Designing a minibinder against the RelE toxin

A tryptophan on a beta strand is the landmark of this site on RelE, an addiction module toxin from Sphingomonas. It shares the surface with phenylalanines, alanines and several charged residues. A script made substitutions in an 87-residue minibinder, each time in the best design so far, the incumbent. All structures and binding effects here were predicted by computation, not measured in a laboratory.

Target sequence: MRPVTWAPRAKADLARIDVFYAERDPDFADEIGRAAIAASRFLGEFPAAGPIVDRDARKWRIAETDFLLLYRITFTGVEILRVRHGREDWQRAEP

Starting binder sequence: MTEEEAEALLRAVLERLSAGEEISAEEIQQVTLAGLEVAIARVEANPGAPRAQRKLSRLMMIRSQTRAGDLSNILEALAYIYVIVKD

In the starting model, binder helix 1 lay against target F42, F46 and A48. Helix 4 covered target F42 and the tryptophan, W60, and made polar contacts with target E45, R61 and E64. Helix 3 and the loop before it approached target E31, R61 and E64.

Trial 1. S18K, R54H and L75N changed three binder helices at once. S18 in helix 1 had rested on target A48, R54 in helix 3 had grazed target E64, and L75 in helix 4 had nestled against target A49 and W60. In this variant, predicted recognition of the target was far poorer than in the incumbent. No reliable pose emerged. Putting a polar amide beside the tryptophan was a plausible cause, though the three effects could not be separated.

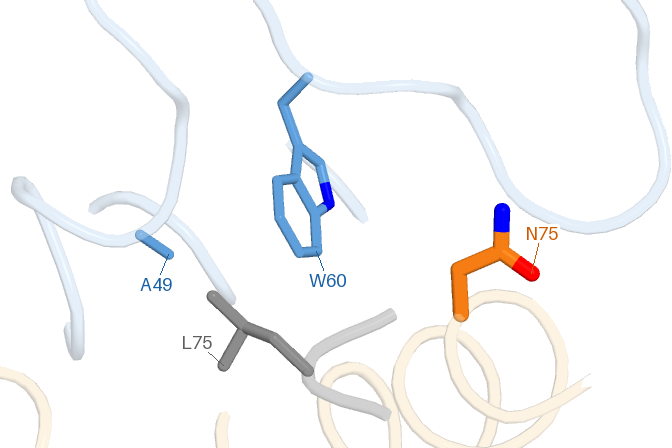
L75N near target A49 and W60, with the variant laid onto the earlier design's pose, the old side chain gray, the new one orange and target residues blue. Each close-up shows one of several predicted models, with close polar atoms joined by dashes; some don't hold up in repeat predictions, and the text doesn't count them.

Trial 2. R58T replaced a helix 3 arginine that sat near the like charge of target R61. Predicted status of R58T: affinity roughly retained from the incumbent, which stayed in place. The threonine just brushed target E64. Removing the possible repulsion apparently mattered little by itself.

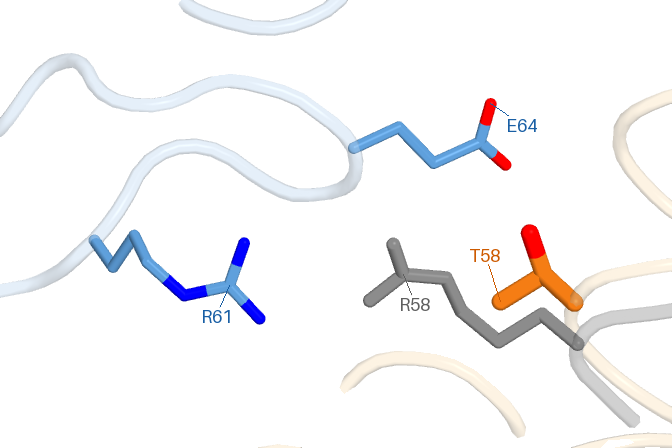
R58T beside target R61 and E64.

Trial 3. R11L and E15R altered two helix 1 residues that both leaned on target F46. Against the incumbent, the variant lost heavily on predicted affinity. It could not be placed with confidence. Long charged side chains can cover an aromatic ring with their carbon stems, and the pair of substitutions may have disturbed that cover or the local charge balance.

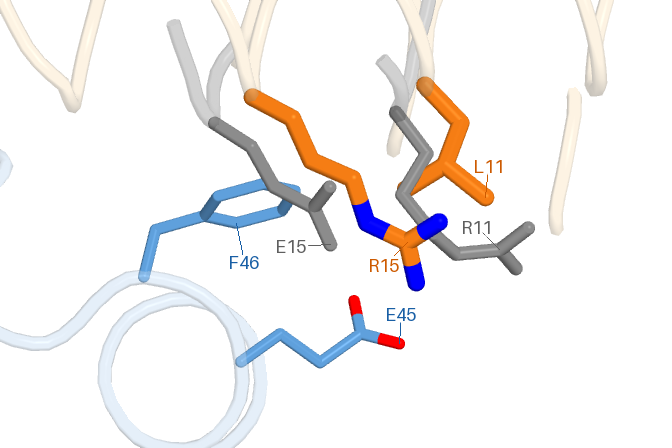
R11L and E15R with target E45 and F46.

Trial 4. S18G removed the side chain touching target A48, while R51E reversed the charge of a binder loop residue lying against target E31. The computed binding outlook was likely negative, by a wide margin. G18 hardly reached target A48, although binder E51 formed a salt bridge with target R34 and binder R54 gained one with target E31. These new pairs did not explain the loss; glycine's weaker packing and its tendency to loosen helices may have contributed.

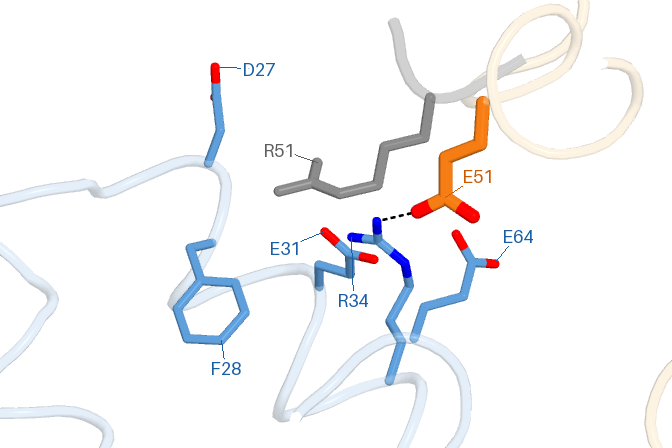
R51E among target D27, F28, E31, R34 and E64.

Trial 5. L14F, E15A and K86H came together. In helix 1, L14 had touched target F42 and F46, and E15 had touched F46; in helix 4, K86 had made a salt bridge with target E45. The prediction flagged the variant as probably much looser than the incumbent. Its pose was uncertain, leaving crowding by the larger phenylalanine and loss of the lysine's charge as possible reasons.

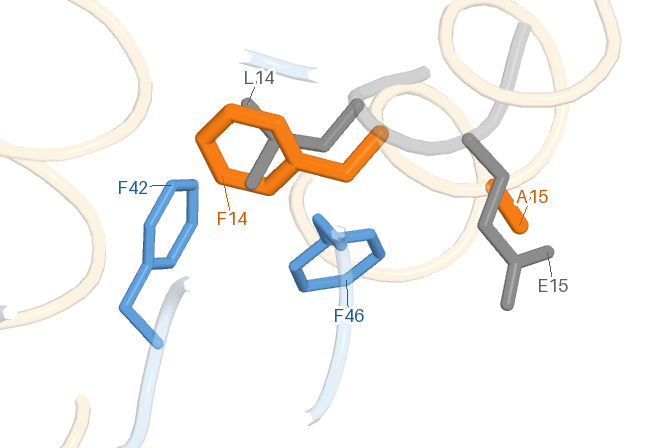
L14F and E15A with target F42 and F46.

Trial 6. K55R, Y80N and K86L spanned helices 3 and 4. K55 had skimmed target E64, Y80 had lain against target A63 and E64 with a hydrogen bond to the latter, and K86 had paired with target E45. Carrying these substitutions, the binder was severely impaired in predicted binding relative to the incumbent. No dependable complex was found. Asparagine lacks tyrosine's reach and leucine cannot form a salt bridge, so either could have weakened helix 4's hold.

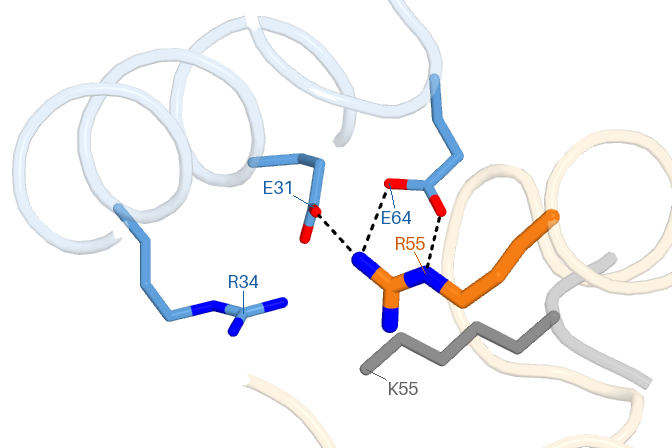
K55R with target E31, R34 and E64.

Trial 7. A79S and K86D both fell in helix 4, where A79 had fitted against target F42 and W60 and K86 had bridged to target E45. In this variant, modelled recognition was much poorer than in the incumbent. The binder had no convincing placement. A hydroxyl among aromatic rings and an acid facing a glutamate were both plausible liabilities.

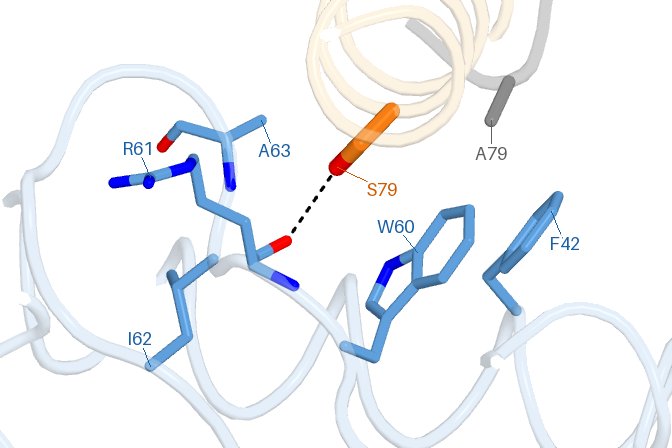
A79S with target F42, W60, R61, I62 and A63.

Trial 8. L75E alone replaced the helix 4 leucine lying against target A49 and W60. Predicted status of L75E: affinity greatly diminished versus the incumbent. The glutamate still touched target A49 but lost W60. This single change suggested that the tryptophan favored a nonpolar neighbor, since a carboxylate is costly to withdraw from water.

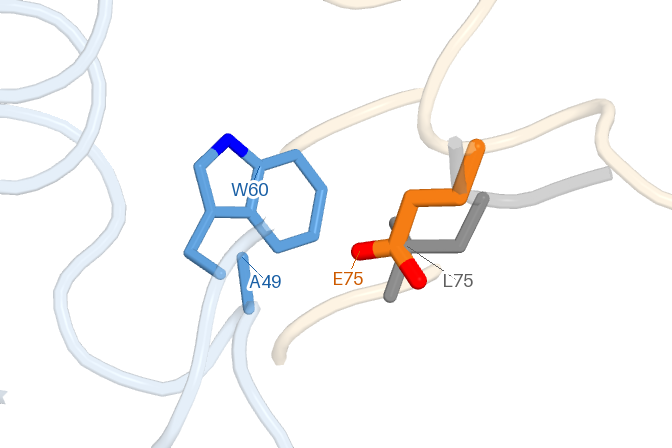
L75E beside target A49 and W60.

Trial 9. S18T added a methyl group to the helix 1 serine resting on target A48. Against the incumbent, still the starting design, the variant won on predicted affinity and took its place. T18 reached both A48 and A49 in the target loop. The methyl probably filled a little space beside these alanines without sacrificing the hydroxyl.

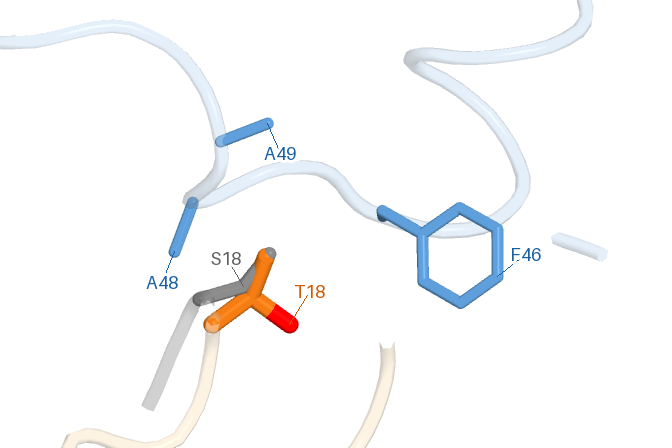
S18T with target F46, A48 and A49.

Trial 10. Q65R changed a helix 3 residue with no lasting target contact, and V83I enlarged a helix 4 valine touching target F42. The computed binding outlook was likely positive, and both substitutions were carried forward. I83 kept target F42 and added A38, while R65 still found no regular partner on the target. Fuller nonpolar packing was the likelier explanation, but an indirect contribution from R65 could not be excluded.

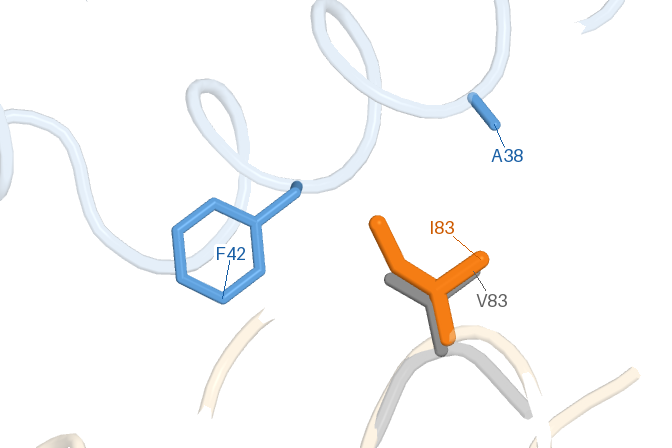
V83I beside target A38 and F42.

Trial 11. R54K exchanged one positive side chain for another in helix 3, where the incumbent's arginine now formed a salt bridge with target E64. The prediction flagged R54K as probably indistinguishable from the incumbent, and it was not kept. The lysine made no persistent target contact, suggesting that this bridge contributed little.

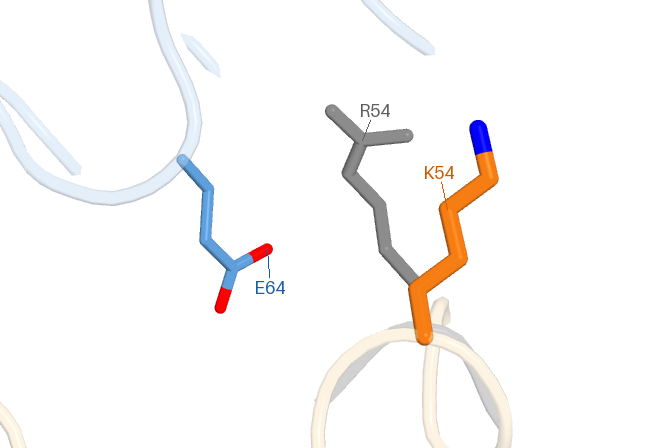
R54K with target E64.

Trial 12. E15S, A79F and K86H were tried together. E15 had leaned on target F46, A79 had sat against target F42 and W60, and K86 had paired with target E45. Carrying the three, the binder was strongly impaired in predicted binding relative to the incumbent. No trustworthy pose resulted. A phenyl ring may have been too large for the alanine's space, though mostly uncharged histidine could also have cost the salt bridge.

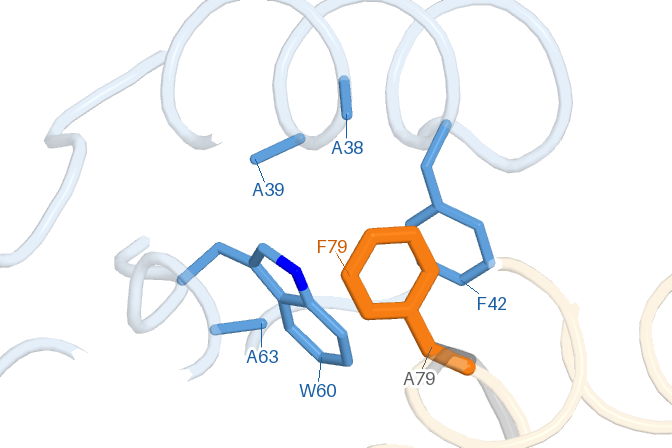
A79F among target A38, A39, F42, W60 and A63.

Trial 13. R58T returned on the updated incumbent, whose R58 still lay close to target R61. In this variant, predicted recognition was about equal to that of the incumbent, which was retained. This time T58 formed a hydrogen bond with target E64. Such a bond may do little more than replace one with water.

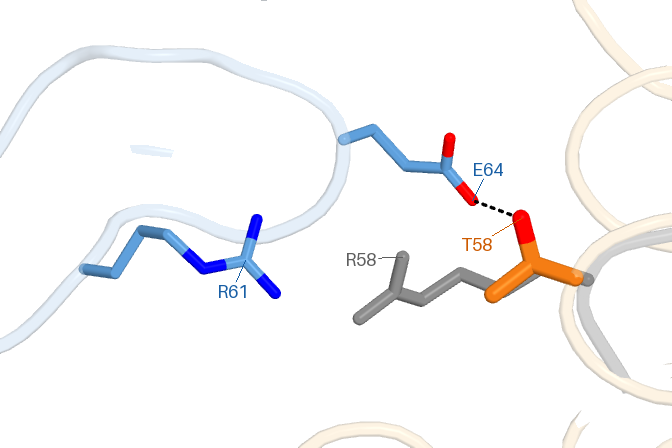
R58T with target R61 and E64.

Trial 14. E15I replaced the helix 1 glutamate on target F46, and K55N replaced the helix 3 lysine that skimmed target E64. Predicted status of the pair: affinity sharply diminished versus the incumbent. Both new residues kept those contacts, but binder T18 lost target A48, and binder R51 lost a salt bridge it had been making with target E64. The local contacts did not explain the drop, while the losses elsewhere hinted at a shift in how the binder sat.

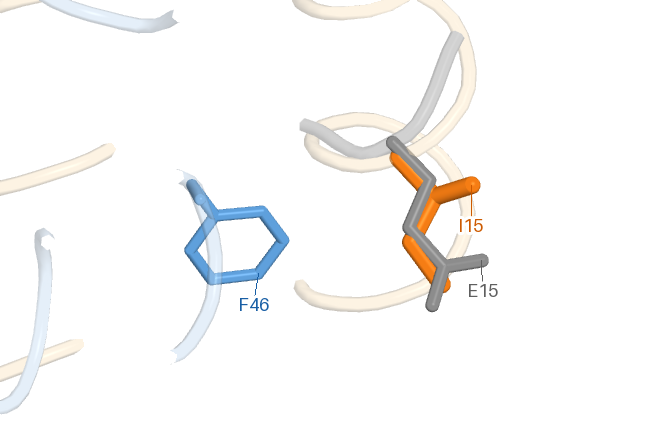
E15I beside target F46.

Trial 15. R51V, K55L and A79S involved the binder's loop and helices 3 and 4. R51 had touched target E31 and bridged to E64, K55 had grazed target E64, and A79 had met target F42 and W60. Against the incumbent, the variant lost badly on predicted affinity. V51 and L55 held no stable target contact, and S79 kept F42 but lost W60. Binder R54 gained a bridge to target E31, and binder R58 was no longer near target R61. Losing positive charges near the target's acids, weakening the tryptophan contact, or both, could have been responsible.

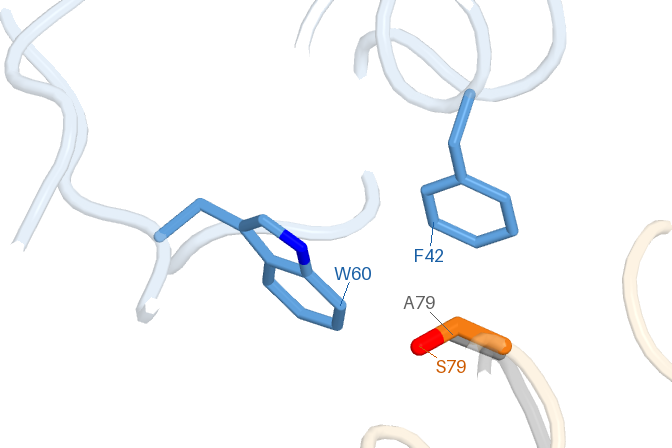
A79S with target F42 and W60.

Trial 16. E15R, R58T and E76Q altered three charges. E15 had rested on target F46, R58 had sat near target R61, and E76 in helix 4 had touched target W60 while forming a salt bridge with R61. The computed binding outlook was likely positive, and the variant became the incumbent. R15 only grazed target F46, T58 brushed target E64, and Q76 lay against both W60 and R61. Binder R54 also gained packing against target E64. A neutral amide may have suited the tryptophan's surroundings better than an acid. Since R58T alone had tied, the gain probably needed E15R, E76Q or both, but neither was isolated.

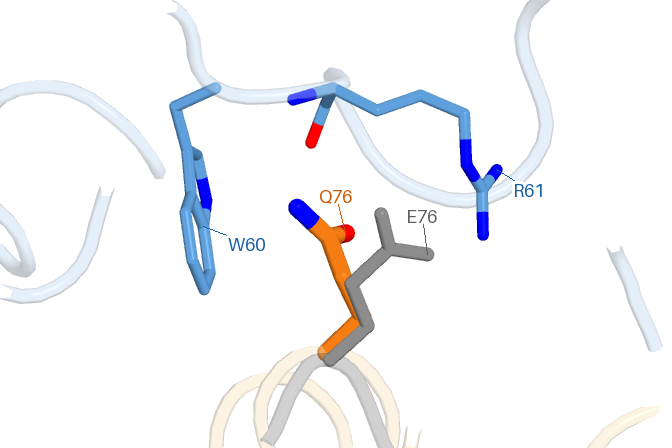
E76Q beside target W60 and R61.

Trial 17. P50N replaced a binder loop proline that had no sustained contact with the target. The prediction flagged P50N as probably indistinguishable from the incumbent, so the proline stayed. N50 lay against target D27 and hydrogen-bonded to its backbone and to target D30, while binder T58 gained a hydrogen bond to target E64. Greater loop flexibility or competition from water may have offset these additions.

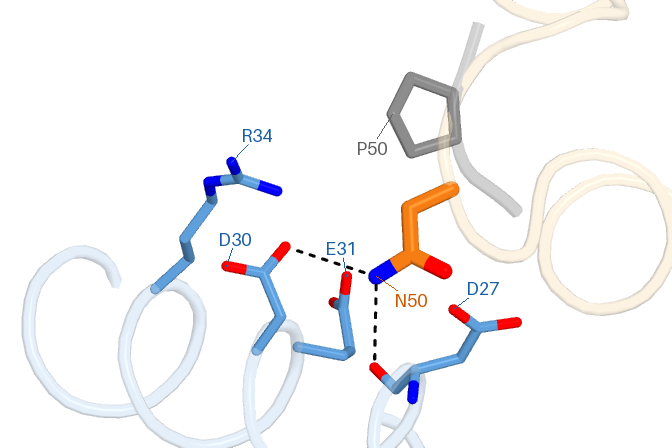
P50N with target D27, D30, E31 and R34.

The best design overall came from trial 16 and carried E15R, S18T, R58T, Q65R, E76Q and V83I. It was predicted to bind far better than the starting design, and its interface was modelled with confidence.

Final binder sequence: MTEEEAEALLRAVLRRLTAGEEISAEEIQQVTLAGLEVAIARVEANPGAPRAQRKLSTLMMIRSRTRAGDLSNILQALAYIYIIVKD

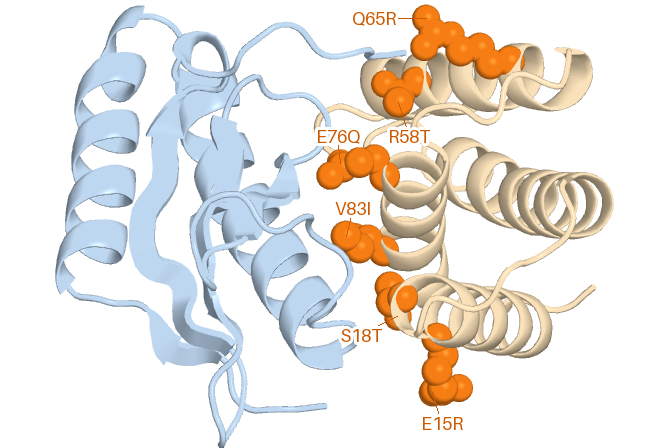
The whole final complex, with the target pale blue, the binder pale orange and side chains that differ from the start shown as orange spheres.

For this target, the predictions favored closely fitted nonpolar cover over F42, F46 and W60. Binder helix 4 supplied most of it: leucine at 75 against target A49 and W60, a small alanine at 79 against target F42 and W60, and isoleucine at 83 reaching target A38 and F42. Binder Y82, never varied, covered target F42 and F46 and hydrogen-bonded to E45. From helix 1, L14 met the same phenylalanines and T18 fitted the target's alanine loop. The evidence was cleanest for binder positions 18 and 75, where single substitutions changed the outcome.

Around that center, the favored design offered R11 and K86 to target E45, Y80 to target A63 and E64, R51 to target E31, and a neutral Q76 to target W60 and R61. Binder positions 50, 54 and 58 each tolerated a single substitution, and extra hydrogen bonds at the rim brought no clear predicted gain. The predictions argued against an acid at binder position 75. Less directly, because the substitutions came in groups, they also argued against a polar or bulky residue at 79, a larger one at 14, a shorter one at 80, and giving up the positive charges at 11, 51, 55 and 86.